Scientist: The starting design is a 63-residue minibinder, and its target is a peptidase.

Target: MNTEHKYFTLEELTKSETALSYSIDNTPPERFVPNLHRLMDYLDLIREAYGKPIRVSSGYRCPHLNALVGGSSSSQHKQGLAADLIVPDMELLMAVIRKLGGFDQLIDERPKGRGRWVHVSIAPEGGKPRGKVMRYDGRHYVIIG

Starting binder: MDYDSLSPEEKARFLRIMREVLEEELGLPPAALAKVAAMSDDDLEKIQQGGEVFEAAQKRFEQ

Predicted structure:
Amino acid sequence: MNTEHKYFTLEELTKSETALSYSIDNTPPERFVPNLHRLMDYLDLIREAYGKPIRVSSGYRCPHLNALVGGSSSSQHKQGLAADLIVPDMELLMAVIRKLGGFDQLIDERPKGRGRWVHVSIAPEGGKPRGKVMRYDGRHYVIIG
Amino acid sequence: MDYDSLSPEEKARFLRIMREVLEEELGLPPAALAKVAAMSDDDLEKIQQGGEVFEAAQKRFEQ
């Protein structure tokens, strides 16, 4: 397992202002730490291809945190397999990740009243990436591409 | 179910149910429960639709 990453850190992937505000411990269980390292390897590839800084607004979410932010019960954030990314040019980020491939889910997230981000996930260790590309408009997930 | 299409009375009922789900179904520690009790209706509406809290509330709402 690679534990050295060029652009991203475990702290950055587990930091949550919401968890702090609600006094929730968002420390990932040891069993999910390898997932976060695999995720960071993939995020490094995205960062190299995108060529500019990428902000991680959400990475690992413990079950309590996931519920509080409105995540699904099956959210890949709960296993350290997903990150929410924010950049000035979201369309470029989407295109870069689509060209790179290897993701499980790629979602252009546009919830009403909550801003916009790109959700990207990787498959579990030994799993086959699904390569699903979707957009969330605040009500429905729509397959794109 | 489409929350945005609910009447004001139905929205109020739905948000009461969401608060009950947050308080009763998640097993939150006491410090987190205190913060949840202080949430406004606006705070509750920021919880993403289609998430587990929303889905649990929808089940109760549709009974």

How does it sit?

Colleague: The binder's Leu26–Leu28 loop meets target His64 and Ala67, while its Glu52 and Val53 also rest on Ala67. Binder Lys35 lies against target Tyr22, and binder Asp2 forms a salt bridge with target Arg139. All structures and binding effects here are computed estimates, untested by experiment.

Scientist: The first trial makes two binder substitutions, Lys35Glu and Glu52Leu. Lys35 leans on target Tyr22, and Glu52 hydrogen-bonds to target Asn66 and Gly71. Should I worry about binding?

Colleague: Yes, it is predicted to worsen sharply, with no reliable placement. Losing Glu52's polar side chain or reversing the charge at 35 could be responsible.

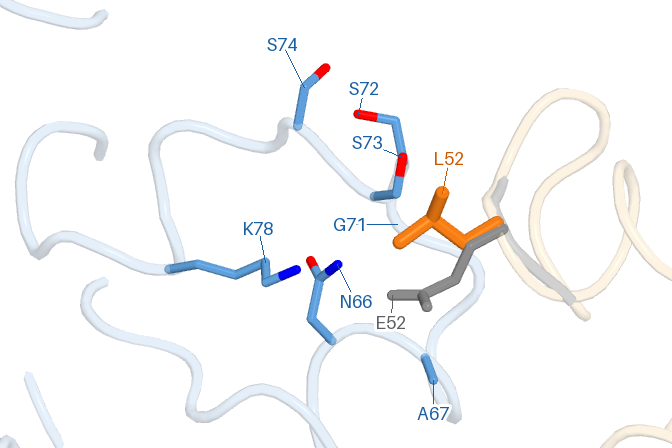
Glu52Leu overlaid on the earlier pose near target Asn66, Ala67 and Gly71, with the old side chain gray, the new orange and target residues blue. Only one of the repeated predictions is pictured each time, with dashes for its possible hydrogen bonds; the text follows the consensus of the predictions, so the two can differ.

Scientist: Leu26 sits against target Ala67, and Gln48 against target Gly70 and Tyr136. Are Leu26Trp and Gln48His likely to reinforce the interaction?

Colleague: No, they likely undermine it badly. The pose becomes uncertain, perhaps because one of the rings crowds the interface.

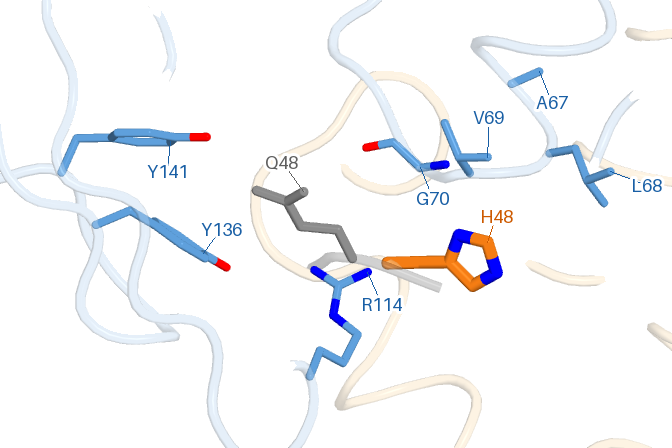
Gln48His near target Gly70 and Tyr136.

Scientist: Next, Lys35Ser and Gly51His alter the contact with target Tyr22 and a glycine grazing target Gly70–Ser72. Tell me whether affinity is gained or lost.

Colleague: Much is lost in the prediction, and no dependable pose emerges. Serine may not reach Tyr22, or histidine may lack room.

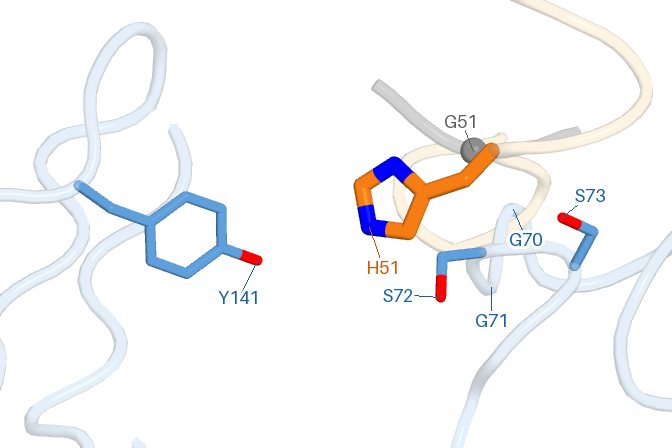
Gly51His overlaid on the earlier pose near target Gly70–Ser73.

Scientist: Leu26 and Glu52 both touch target Ala67. Do Leu26Thr and Glu52Asp disrupt association?

Colleague: Yes, modelled association is weaker and the placement doubtful. Both side chains shrink, so either might fall short of its partners.

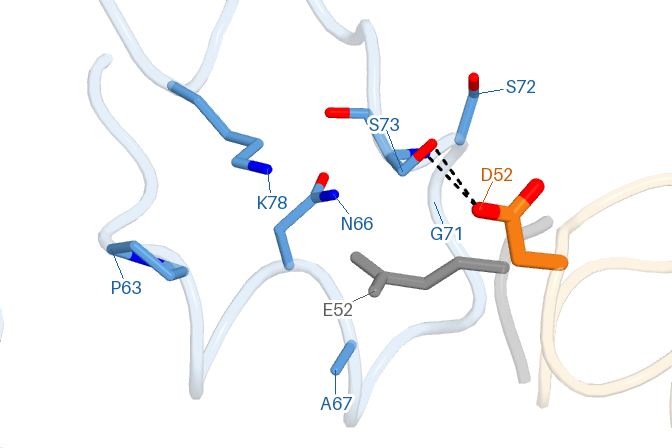
Glu52Asp near target Asn66, Ala67 and Ser73.

Scientist: Leu26's backbone hydrogen-bonds to target His64, which Pro29 only brushes. Might Leu26Ile with Pro29Leu wreck binding?

Colleague: Yes, binding is predicted to fall steeply, with no settled pose. Branching next to the backbone at 26, or losing proline's rigidity, may reshape the loop.

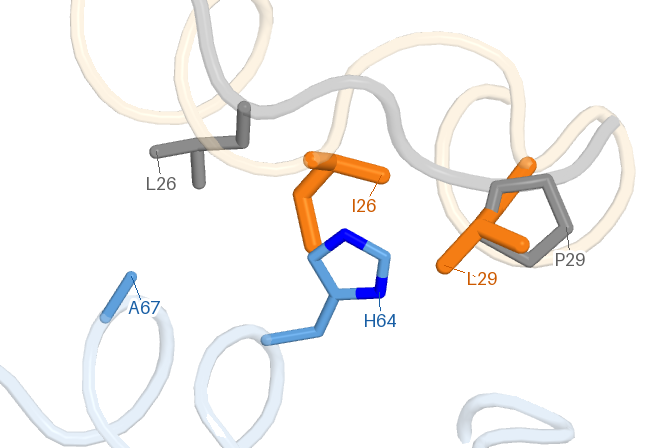
Leu26Ile and Pro29Leu near target His64 and Ala67.

Scientist: Asp4 hardly reaches target Lys112 and Arg139, while Leu28 rests on target His64. Would Asp4Ser and Leu28Ala reinforce the interaction?

Colleague: No, it is likely much weakened, and the binder can't be placed reliably. Alanine may leave His64 uncovered, though the pair doesn't isolate that.

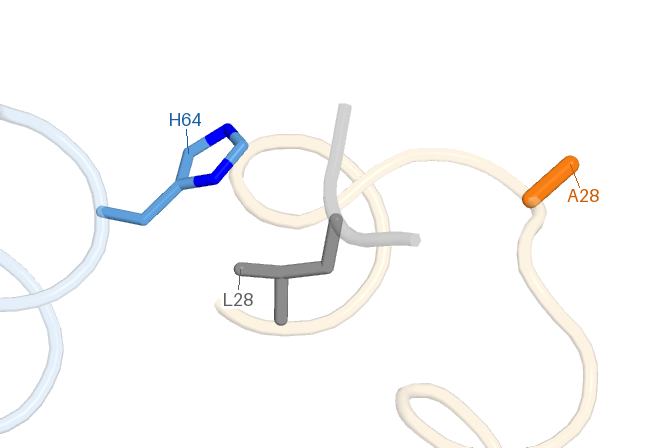
Leu28Ala overlaid on the earlier pose beside target His64.

Scientist: Does Leu28Val alone, at that same contact with target His64, gain or lose affinity?

Colleague: It loses a great deal of predicted affinity and leaves the pose unresolved. Valine is hydrophobic too, so leucine's reach and shape probably matter.

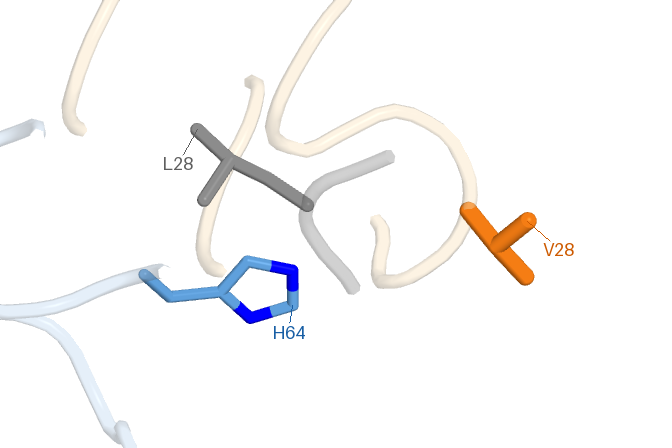
Leu28Val overlaid on the earlier pose beside target His64.

Scientist: Ile47 skims target Leu68 and Gly70, and Gln48 lies on target Gly70 and Tyr136. Do Ile47Arg and Gln48Asn disrupt association?

Colleague: No, predicted association is strongly promoted, and this becomes the template. Arg47 lies against target Leu68 and hydrogen-bonds to its backbone, while Asn48 makes a backbone hydrogen bond with target Arg139. Binder Gln49 gains contact with target Pro111 and a hydrogen bond to Lys112's backbone, and binder Ala32 meets target Ile24. Arginine's long, hydrogen-donating side chain plausibly suits an exposed backbone carbonyl, but neither substitution can take sole credit.

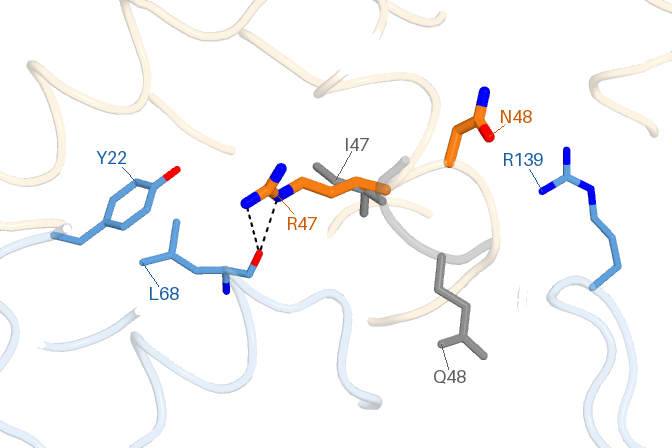
Ile47Arg and Gln48Asn near target Leu68 and Arg139, with the old binder overlaid on the new pose.

Scientist: In this template, Ala31 grazes target Tyr22 and Ser23, and Gln49 nestles against target Pro111, Lys112 and Gly138. Should Ala31Trp with Gln49Trp worry me?

Colleague: Yes, computed binding is far poorer, without a trustworthy pose. Either tryptophan may be too bulky, and position 49 gives up its amide.

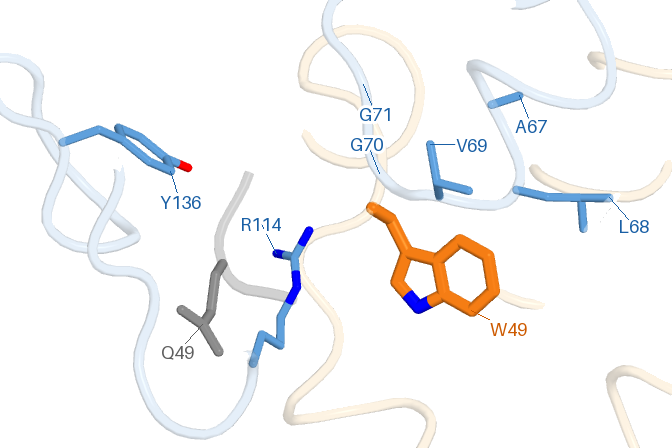
Gln49Trp overlaid on the earlier pose near target Gly70, Arg114 and Tyr136.

Scientist: Asp4 now forms a salt bridge with target Arg139. Is Asp4Asn likely to reinforce the interaction?

Colleague: No, it likely undermines it. Asn4 holds no lasting contact, and binder Gln49 loses target Pro111 and Lys112. Asparagine keeps the size without the charge, suggesting the salt bridge steadies this region.

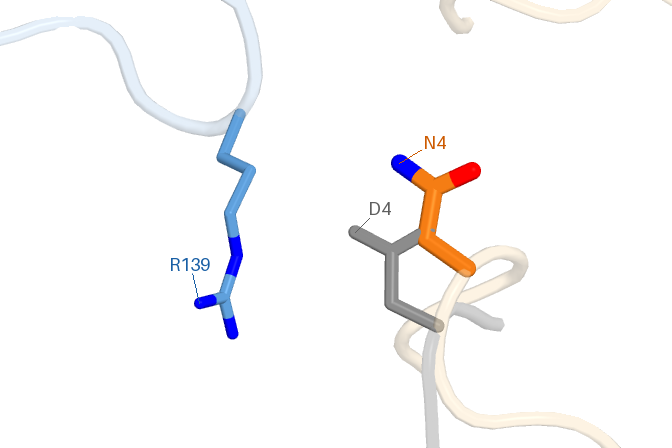
Asp4Asn beside target Arg139.

Scientist: Tyr3 rests on target Arg139, and Ala32 on target Tyr22 and Ile24. Do Tyr3Lys and Ala32Phe gain or lose affinity?

Colleague: The predicted loss is large, with no clear docking position. Lysine could repel Arg139, or phenylalanine could overfill alanine's space.

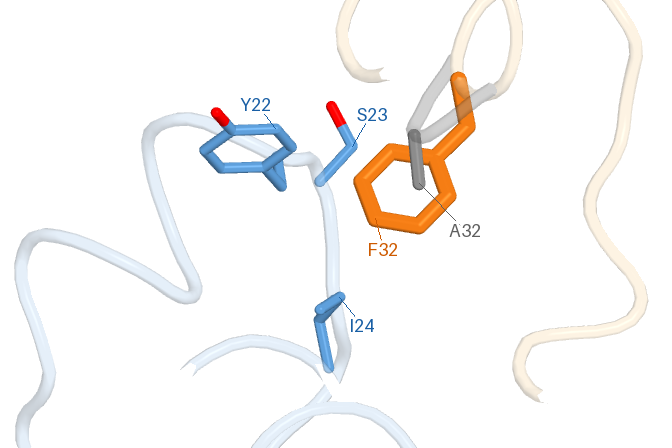
Ala32Phe near target Tyr22, Ser23 and Ile24.

Scientist: Gly51 lightly touches target Gly70–Ser72. Does Gly51Asn disrupt association?

Colleague: Yes, severely in the model, and the pose is uncertain. As with histidine earlier, there may be no room for a side chain, or the loop may need glycine's flexibility.

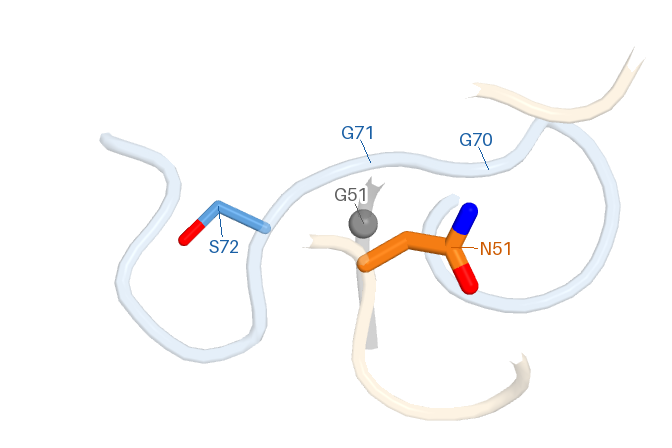
Gly51Asn near target Gly70, Gly71 and Ser72.

Scientist: Leu26 still covers target Ala67. Could Leu26Asn wreck binding?

Colleague: Yes, predicted binding drops heavily, with no convincing placement. A polar amide probably suits alanine's methyl poorly. The tryptophan, threonine and isoleucine variants also lose, albeit with second substitutions, so leucine's shape may count too.

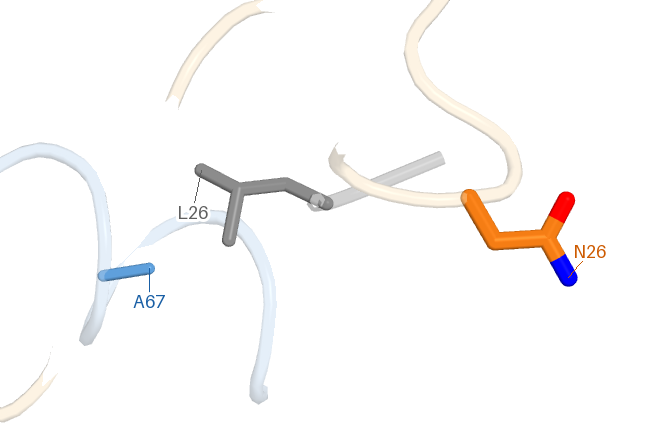
Leu26Asn overlaid on the earlier pose beside target Ala67.

Scientist: Leu28 lies against target His64 and Leu68, and Pro29 brushes target Ser23 and His64. Will Leu28Ile and Pro29Asp reinforce the interaction?

Colleague: No, it is likely much weaker, and the pose is unreliable. Isoleucine branches as valine does and may fit just as poorly, but replacing proline could also hurt.

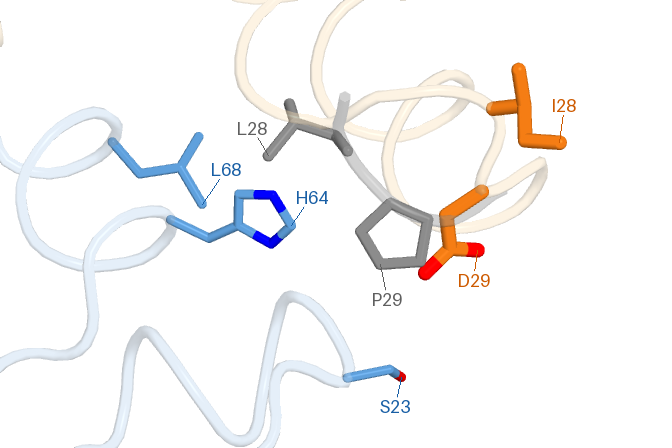
Leu28Ile and Pro29Asp overlaid on the earlier pose near target Ser23, His64 and Leu68.

Scientist: Glu25 has no lasting contact with the target. Tell me whether Glu25Asp gains or loses affinity.

Colleague: It gains predicted affinity and becomes the template. Asp25 makes no stable contact either, though binder Pro29 replaces Ala32 against target Ile24. The contacts don't really explain the gain.

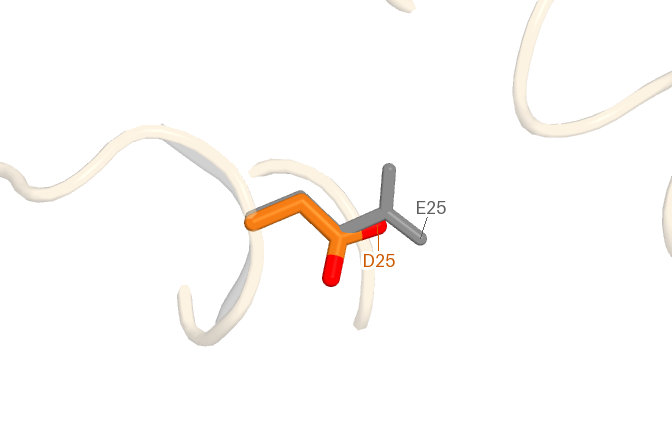
Glu25Asp, with no target residue close enough to be drawn.

Scientist: Gln49 touches target Pro111, Lys112, Gly138 and Arg139, and hydrogen-bonds to Lys112's backbone. Does Gln49Glu disrupt association?

Colleague: Yes, modelled association weakens. Glu49 only skims target Tyr136 and Arg139. Binder Tyr3 loses Arg139, and target Ile24 passes from Pro29 back to Ala32. Glutamate, unlike glutamine, can't donate a side-chain hydrogen bond to a backbone carbonyl, which may outweigh any attraction to nearby positive charges.

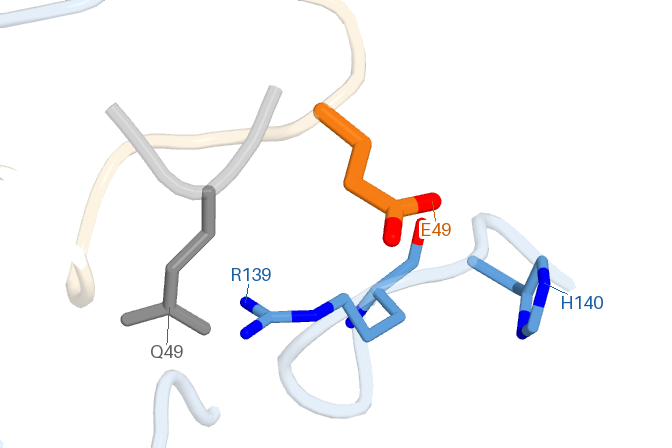
Gln49Glu near target Arg139 and His140, with the old binder overlaid on the new pose.

Scientist: Which design is best overall?

Colleague: The one carrying Glu25Asp, Ile47Arg and Gln48Asn. It is predicted to bind far better than the start, with a confidently modelled interface.

Final binder: MDYDSLSPEEKARFLRIMREVLEEDLGLPPAALAKVAAMSDDDLEKRNQGGEVFEAAQKRFEQ

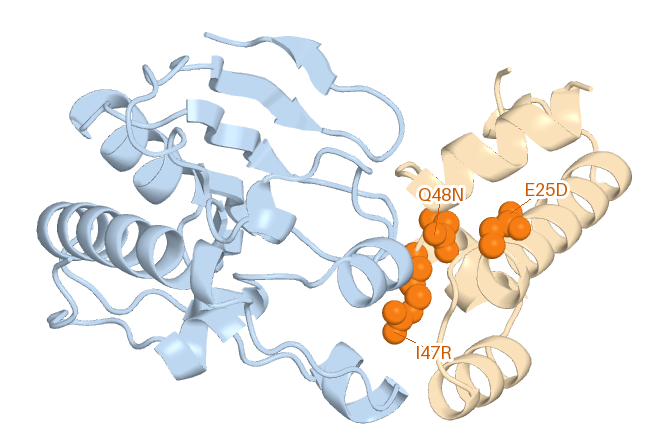
The final complex, with the target pale blue, the binder pale orange and side chains that differ from the start as orange spheres.

Scientist: So what does this target want from a binder?

Colleague: The predictions favor leucines at binder positions 26 and 28, covering target His64, Ala67 and Leu68, with glycine kept at 51. They favor Arg47 and Asn48 as a pair, with the arginine reaching Leu68's backbone, a neutral amide at 49 for the backbone of target Lys112, and a negative charge at 4 for target Arg139. Aspartate is preferred at 25, for unclear reasons.

Binder Tyr3 on target Arg139, Pro29 on Ile24, Ala32 and Lys35 on Tyr22, and Glu52 on Asn66 also look worth keeping, though they are changed only in paired trials. The predictions discourage shortening or making polar the two leucines, adding a side chain at 51, neutralizing position 4, making 49 acidic and, less certainly, putting bulky rings at close contacts.